# Editing a nanobody against phosphoribosylaminoimidazole carboxylase

The target is a bacterial phosphoribosylaminoimidazole carboxylase, or possibly one domain of it. Its site spans strands and loops where acidic and hydrophobic side chains mingle. All structures and binding outcomes here are computed predictions, with nothing measured in an assay.

Target sequence: MSEPGNLFTDLPTSLPEELVDVLAETESIRIERIVSTGQSSPADFWYDQDEHEFVVVLKGEAKLLFDDCEKPIHMKPGDFVNIQAHRKHRVESTSPNEPTVWLAVFYRDS

Starting nanobody: QVKLEESGGGSVQAGGSLRLSCAASGHTYTSYRMGWFRQVPGKEREGVARIAVGSGVTWYADSVRDRFTISQDNAKNTVYLQMNSLKLEDTAIYYCTLERLSRLAGGRGYEVWGQGTQVTVSS

The predicted pose of the binder on its target:
């Protein structure tokens, strides 16, 4: 596959859960497009993952909450966070009015 | 409940080919991937191949790259592992797996495992 891709192509307007496309993967790195259509984390749910996650919002908006922070972080297009492994976090909200497109890079130290 | 129906194992001489199949049912996941791990008795399971169902993005372990091909038939909710140029060291129990990719539905890494299918390569 030598043609360029586009992360904004064929965006859904409403899905029962987030759409996740694996764009590339090696033993140490996984790159995903994630599309949210208003989803948020279930009540009292916190992610605690083995991988570091660099994540950027490219379209739409979202709020992330870390269990070690009092307030959510508001993420607008261009905003990114590098989430260290095991730092507990949740998605408080994603825009109900347009798709939110995330680019996520999951990686490990070794 | 997610169910994985595996088929296609058996015995073959070195250099031969086998094709494994795994059909998934009982789920409504928007995004998931399927694949195979294998296990030689007494050793740890190792990943063999995976495919992101829908997009078709694949991953292969170095030991099988260029010999094995994973593919999908979405109309049948089935993935296939074509195993060519089989070697003695490919002898193992092969487990079909399904991994849900949605991070909001209870976490990443939720995996379902098949019962396993024996592949035996002989000289």
């Amino acid at each position: 596959m030598s043609e360029p891709g586009n992360l904004f192509t064929d965006l859904p307007t409403s899905l029962p859960e987030e759409l996740v496309d694996v764009l590339a993967e090696t033993e140490s790195i996984r790159i995903e497009r994630i599309v949210s259509t208003g989803q948020s984390s279930p009540a009292d749910f916190w992610y605690d993952q083995d991988e570091h996650e660099f994540v950027v919002v490219l379209k739409g908006e979202a709020k992330l909450l870390f269990d070690d922070c009092e307030k959510p972080i508001h993420m607008k297009p261009g905003d990114f966070v590098n989430i260290q492994a095991h730092r507990k976090h949740r998605v408080e909200s994603t825009s109900p009015n347009e798709p939110t497109v995330w680019l996520a890079v999951f990686y490990r130290d070794s | 409940q997610v169910k994985l129906e595996e088929s296609g194992g058996g015995s073959v001489q070195a250099g031969g080919s086998l094709r494994l199949s795994c059909a998934a049912s009982g789920h409504t996941y928007t995004s998931y991937r399927m694949g195979w791990f294998r296990q030689v008795p007494g050793k740890e399971r190792e990943g063999v191949a995976r495919i992101a169902v829908g997009s078709g993005v694949t991953w292969y372990a170095d030991s099988v790259r260029d010999r094995f091909t994973i593919s999908q038939d979405n109309a049948k909710n089935t993935v296939y592992l074509q195993m060519n140029s089989l070697k003695l060291e490919d002898t193992a129990i092969y487990y079909c797996t399904l991994e849900r990719l949605s991070r909001l539905a209870g976490g990443r890494g939720y995996e379902v495992w098949g019962q396993g299918t024996q592949v035996t390569v002989s000289s």

Numbering is sequential along each chain and follows no antibody scheme. Every edit is to the binder, and each trial is made on the running best and compared with it.

## Trial 1: T30I/L104V

Is T30I/L104V likely to harm binding? No, it is likely beneficial.

In CDR1, T30 hydrogen bonds to target E17 and touches L19. I30 keeps only the backbone bond and lies against target L15, P16 and E17, a partly nonpolar surface that may suit it. In CDR3, the shorter V104 trades a backbone bond to target Y47 for bonds to E18 and S41, and meets V91. Neither edit is isolated, and both enter the running best.

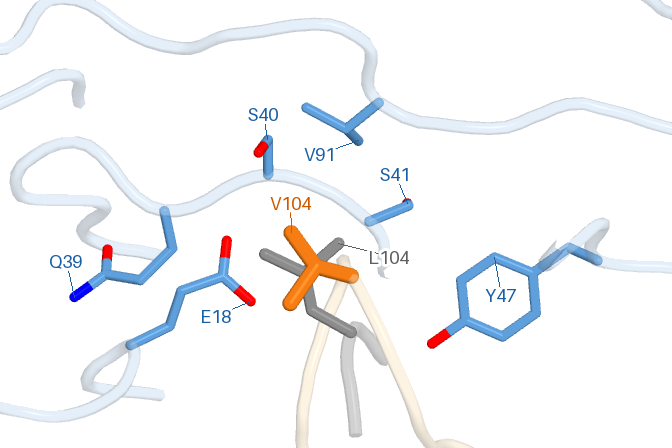
L104V near target E18, S41, Y47 and V91, with the old side chain grey, the new one orange and target residues blue. In every panel, a dashed line is a polar contact in that particular model; the description keeps to bonds found in a majority of the models.

## Trial 2: W59N

Does W59N favour or disfavour predicted binding? It does neither.

W59 in CDR2 rests against target E25, T26 and E27. Asparagine still reaches the first two, and binder D62 gains a backbone hydrogen bond to target E27. The large ring seems dispensable, but the running best keeps it.

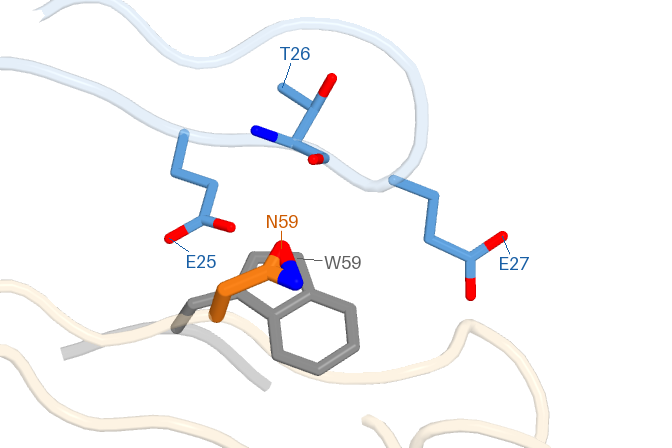
W59N beside target E25, T26 and E27.

## Trial 3: L101W

Does L101W compromise recognition of the target? Yes, predicted recognition suffers badly.

L101 in CDR3 touches target V20. With tryptophan, the model finds no convincing placement for the binder, so no new contacts explain the loss. The loop, as it stands, may not accommodate the ring. L101 stays.

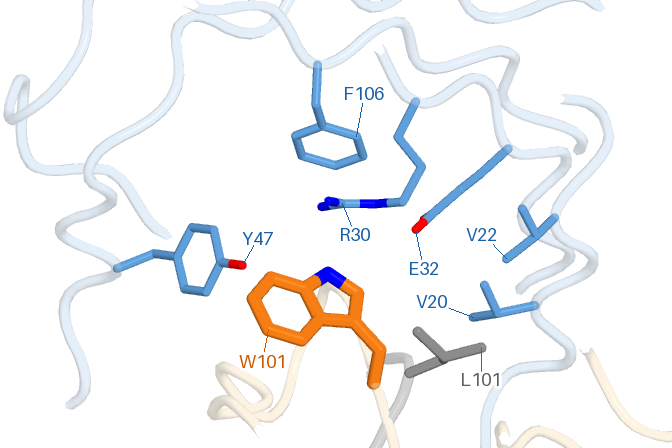
L101W near target V20, V22, R30 and E32.

## Trial 4: S31L

Does S31L impair binding? Yes, predicted binding is severely impaired.

S31 in CDR1 sits against target V20 and hydrogen bonds to its backbone. The variant has no reliable bound structure. Leucine is bulkier and lacks a hydroxyl, and either difference could matter so close to a strand. S31 stays.

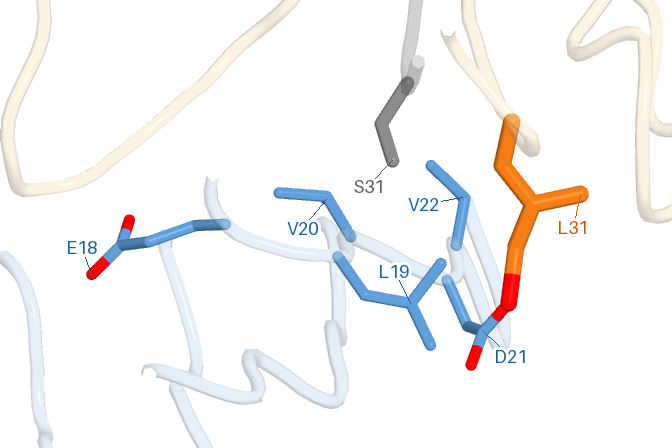
S31L beside target L19, V20 and D21.

## Trial 5: R33Y/A105S

Is predicted binding up, down or flat after R33Y/A105S? Down.

Binder R33 in CDR1 forms a salt bridge with target E25, despite the like charge of target R30 nearby. Tyrosine touches target V22 and R30 but offers E25 only a hydrogen bond. In CDR3, S105 meets target P42 and loses the backbone bond A105 makes to Y47. Either loss could be responsible, and neither edit is kept.

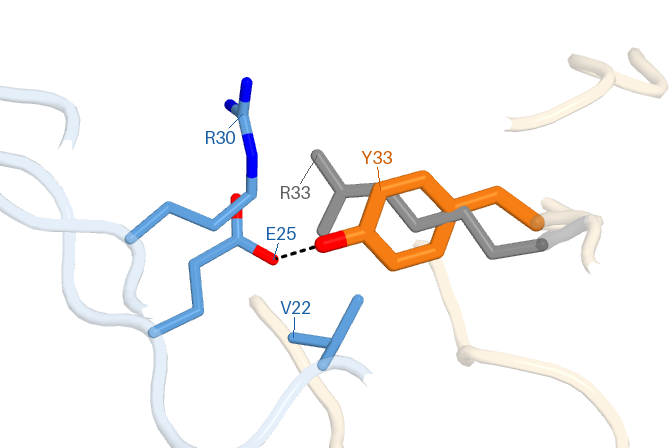
R33Y among target V22, E25 and R30.

## Trial 6: Y110F

Is Y110F likely to harm binding? No, it is likely neutral.

Y110 in CDR3 touches target Y47, whereas phenylalanine makes no lasting contact. The hydroxyl and that contact apparently contribute little. The running best is unchanged.

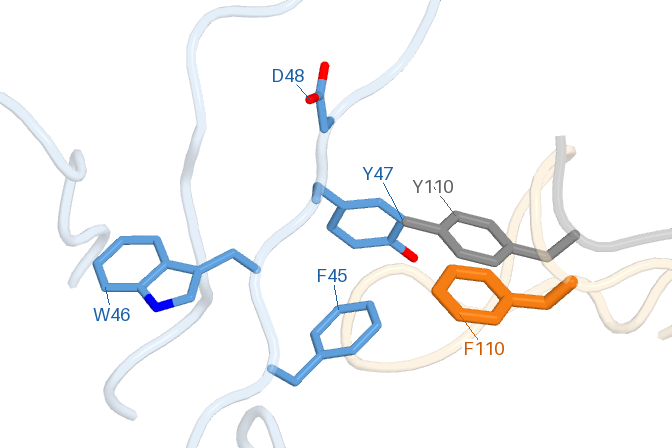
Y110F near target F45, W46 and Y47.

## Trial 7: S55Y/G106R

Does S55Y/G106R favour or disfavour binding? It is predicted to favour it.

S55 in CDR2 has no steady partner, but tyrosine reaches target D21 and L23, and binder V57 gains contact with target L23 and A24. In CDR3, G106 makes a backbone bond to target Y47. Arginine instead leans against that residue and forms a salt bridge with target E32, although R30 is close. Added surface and charge pairing may both help, and both edits join the running best.

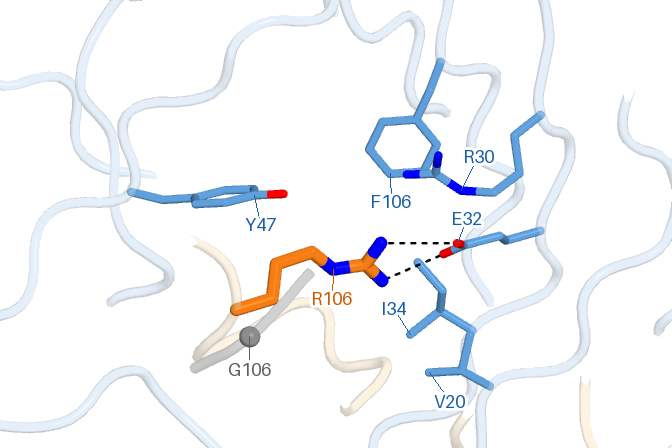
G106R near target R30, E32 and Y47.

## Trial 8: S31N/G54R

Does S31N/G54R compromise recognition? Yes, predicted recognition is much poorer.

N31 keeps serine's bond to the target V20 backbone and adds one to E18. G54 in CDR2 only grazes target D21, while arginine forms a salt bridge with it but approaches the target's positive R33. Binder R103 loses contact with target W102. Repulsion or crowding may outweigh the gains, though the contacts do not settle it. Both edits are dropped.

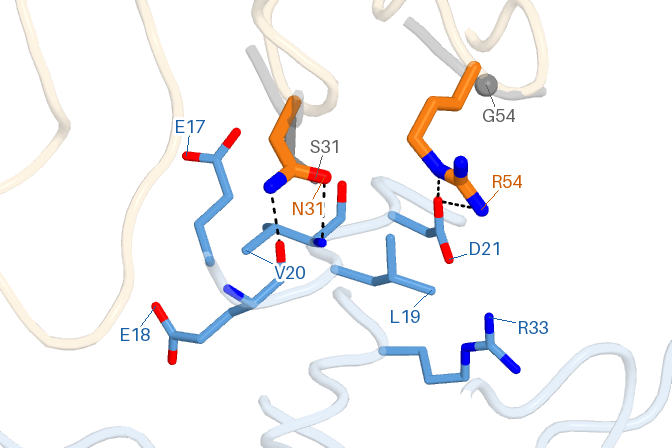
S31N/G54R near target E18, V20, D21 and R33.

## Trial 9: L101W

Does L101W impair binding now that the binder carries Y55 and R106? No, it improves predicted binding.

Leucine touches only target V20. Tryptophan spreads across V20, V22 and R30 and hydrogen bonds to E32, which suits a broad ring bearing an NH group. Binder R103 also regains a salt bridge with target E18. The contrast with trial 3 suggests that Y55, R106 or both create a setting in which the ring fits. W101 joins the running best.

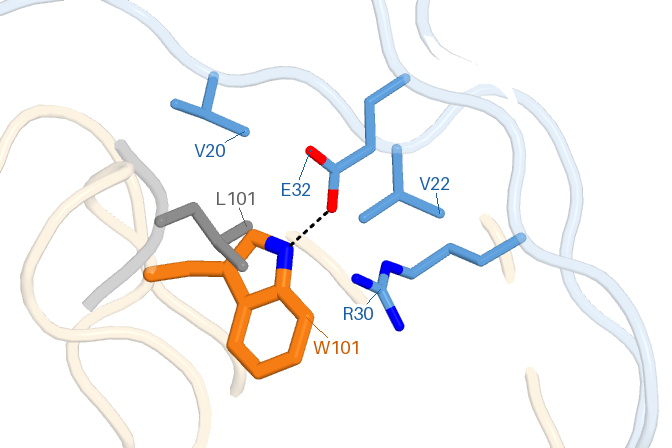
L101W among target V20, V22, R30 and E32.

## Trial 10: Y55F/R106L

Is predicted binding up, down or flat after Y55F/R106L? Far down.

F55 keeps tyrosine's contacts with target D21 and L23 but loses M1. L106 gives up the salt bridge with target E32 and merely brushes F45. The binder shifts, and its W101 and R103 lose their hydrogen bond to target E32 and salt bridge with E18, respectively. The missing charge is a plausible cause, but is not isolated. Neither edit is kept.

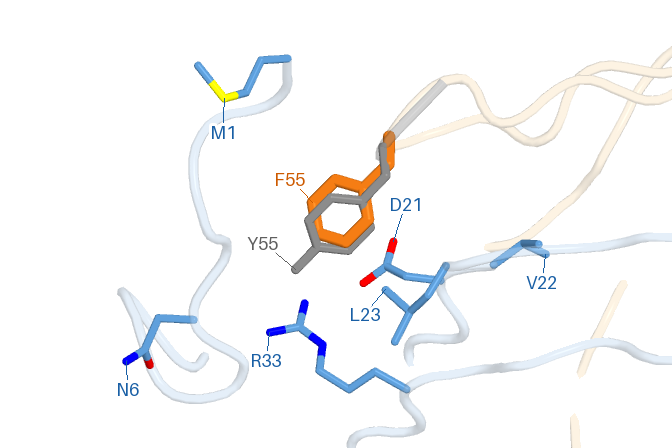
Y55F near target M1, D21 and L23.

## Trial 11: R50G/R108G

Is R50G/R108G likely to harm binding? Yes, it is likely very harmful.

R50 in CDR2 pairs with target E25, and R108 in CDR3 lies against target F45. The variant yields no trustworthy complex. Glycines remove those side chains and may loosen the loops, so the cause is unclear. Both arginines stay.

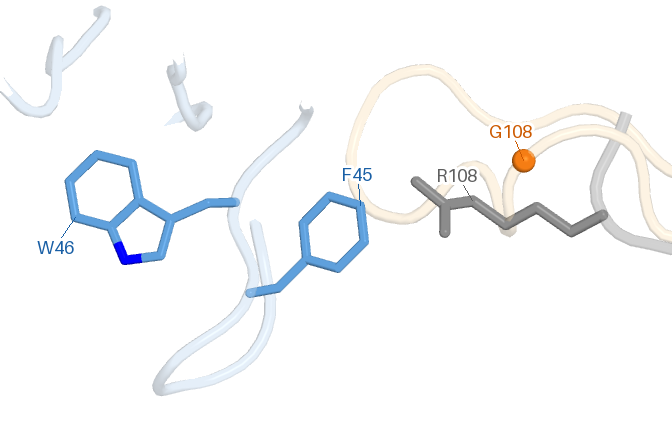
R108G near target F45 and W46.

## Trial 12: R103P

Does R103P favour or disfavour binding? It is predicted to disfavour it strongly.

R103 in CDR3 pairs its charge with target E18 and lies along I34 and Y47. Proline touches only target V20, and binder R106 loses some contact with target E32. This single edit shows that the position matters, probably through charge, reach or backbone shape. R103 stays.

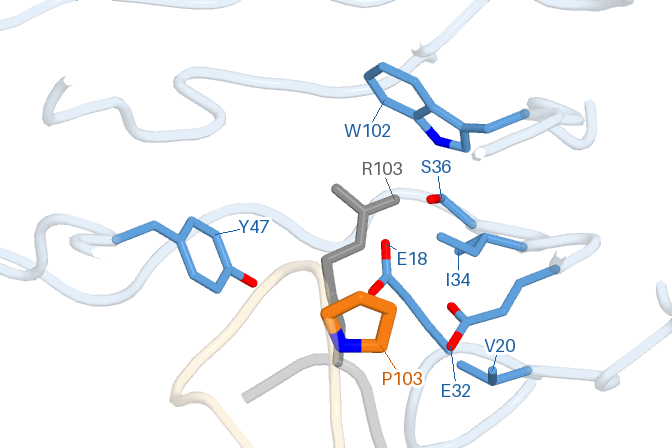
R103P near target E18, V20, I34 and Y47.

## Trial 13: I30S/R108E

Does I30S/R108E compromise recognition? Yes, predicted recognition falls sharply.

I30 covers target L15, E17 and L19, while serine reaches only E17, adding a backbone bond. E108 scarcely meets target F45, where arginine rests. Lost hydrophobic contact and a negative charge near an acidic site could each contribute. Neither edit is kept.

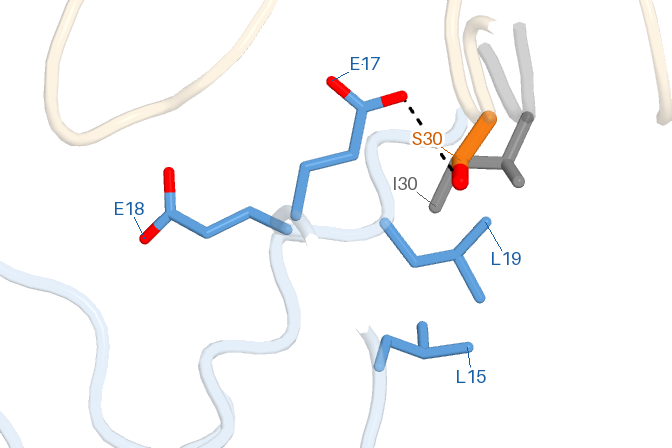
I30S beside target L15, E17 and L19.

## Trial 14: I30L/V104I

Does I30L/V104I impair binding? No, predicted binding is left about intact.

L30 keeps target L15 and E17 but loses L19. I104 keeps valine's contacts with target P42 and F45 but loses Y47. Similar hydrophobic side chains seem able to serve at these positions. The running best stays as it is.

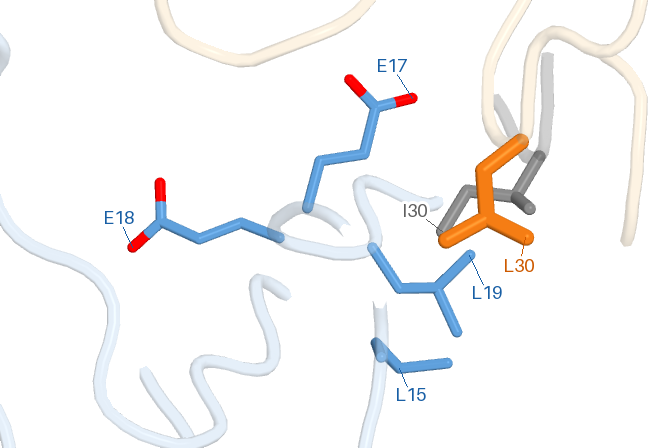
I30L beside target L15, E17 and L19.

## Trial 15: I30N/Y55E

Is predicted binding up, down or flat after I30N/Y55E? Steeply down.

The model cannot place this variant with confidence. Asparagine would bring a polar group to target L15 and L19, and glutamate would replace the ring against target M1, D21 and L23 with a charge that D21 may repel. Both explanations are inferences, and both edits are dropped.

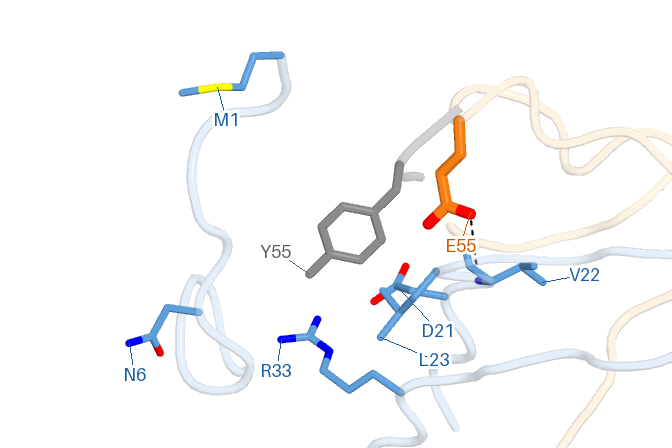
Y55E near target M1, D21 and L23.

## Trial 16: I30L/R103Y

Is I30L/R103Y likely to harm binding? Yes, the predicted harm is large.

L30 again loses target L19. Y103 reaches target I34, V91, W102 and F106 and hydrogen bonds to E53, but arginine's salt bridge with E18 is gone. Binder V104 also leaves target P42 and F45. Since L30 is tolerated in trial 14, Y103 is the likelier cause, despite its many contacts. Neither edit is kept.

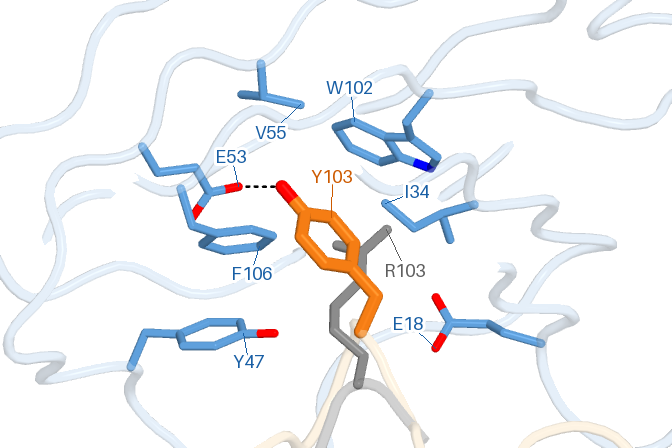
R103Y among target E18, I34, E53, W102 and F106.

## Trial 17: V57R

Does V57R favour or disfavour binding? It is predicted to disfavour it heavily.

V57 in CDR2 nestles against target V22 and L23. With arginine, no credible bound arrangement emerges. A long, charged side chain probably fits poorly against this nonpolar patch. V57 stays.

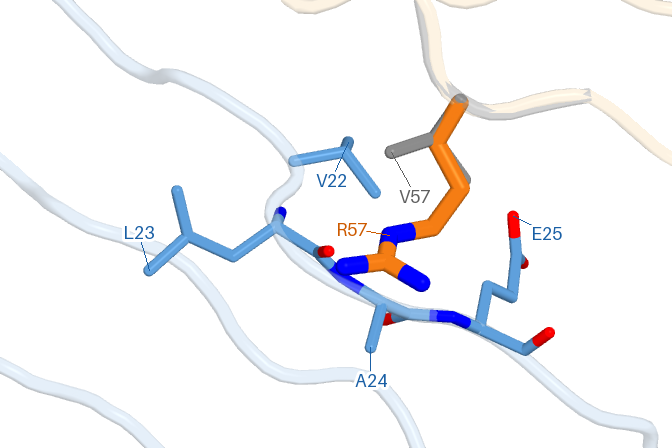
V57R laid onto the earlier design's pose, near target V22, L23 and A24.

## Trial 18: R50T/R103L

Does R50T/R103L compromise recognition? Yes, predicted recognition is gravely compromised.

Neither replacement can form the arginines' salt bridges, from R50 to target E25 and from R103 to target E18, and the binder's placement becomes uncertain. This agrees with trials 11, 12 and 16 without separating the edits. Both arginines stay.

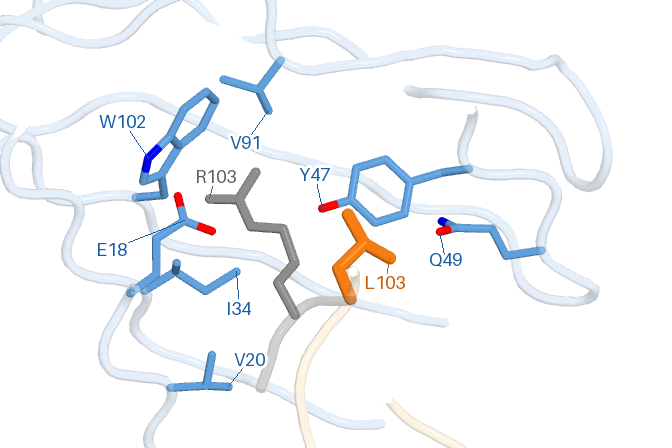
R103L laid onto the earlier design's pose, near target E18, I34 and Y47.

## Trial 19: I30T/R106G

Does I30T/R106G impair binding? Yes, predicted binding is greatly impaired.

These edits restore starting residues, removing isoleucine from target L15 and L19 and arginine from target E32. No dependable complex results. As in trials 3 and 10, W101 lacks R106, which hints that the ring relies on it, although T30 may contribute. Neither edit is kept.

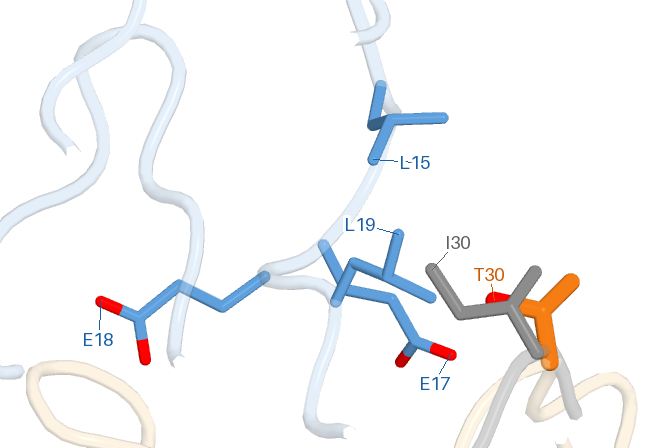
I30T near target L15, E17 and L19.

## The final design

The overall best comes from trial 9 and carries T30I/S55Y/L101W/L104V/G106R. It is predicted to bind far better than the starting nanobody, and its interface is modelled with confidence.

Final sequence: QVKLEESGGGSVQAGGSLRLSCAASGHTYISYRMGWFRQVPGKEREGVARIAVGYGVTWYADSVRDRFTISQDNAKNTVYLQMNSLKLEDTAIYYCTLERWSRVARGRGYEVWGQGTQVTVSS

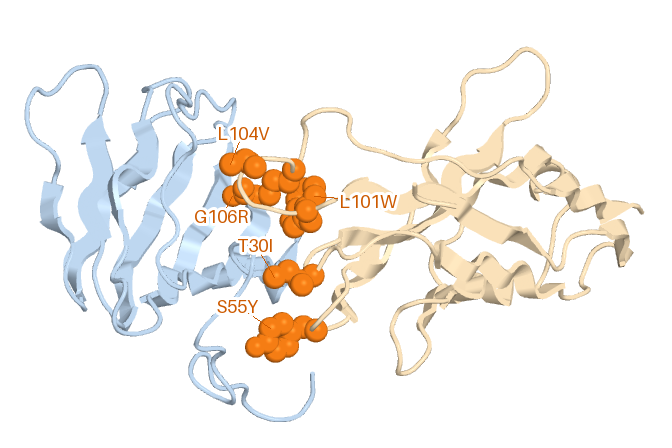
The whole final complex, with the target pale blue, the binder pale orange and side chains that differ from the start as orange spheres.

## What this target wants from a binder

The predictions favour arginines facing the target's glutamates: binder R33 and R50 at E25, R100 at E17, R103 at E18 and R106 at E32. The evidence is most direct for R103. R33, R50 and R106 change only alongside other edits, and R100 is untested.

They also favour fitted nonpolar contacts. These come from isoleucine or leucine at binder position 30 near target L15, tyrosine at 55 near L23, valine at 57 against V22 and L23, and valine or isoleucine at 104 against P42 and F45. Tryptophan at binder position 101 suits target V20, V22 and E32, but helps only in a design carrying Y55 and R106. Small, polar binder S31 suits the target V20 backbone, while binder positions 59 and 110 tolerate the edits tried.

The predictions argue against extra bulk at binder position 31, arginine at 57 and replacing R103. Less certainly, they argue against polar residues at 30, arginine at 54, glutamate at 55 or 108, and trading a salt bridge for more contact surface.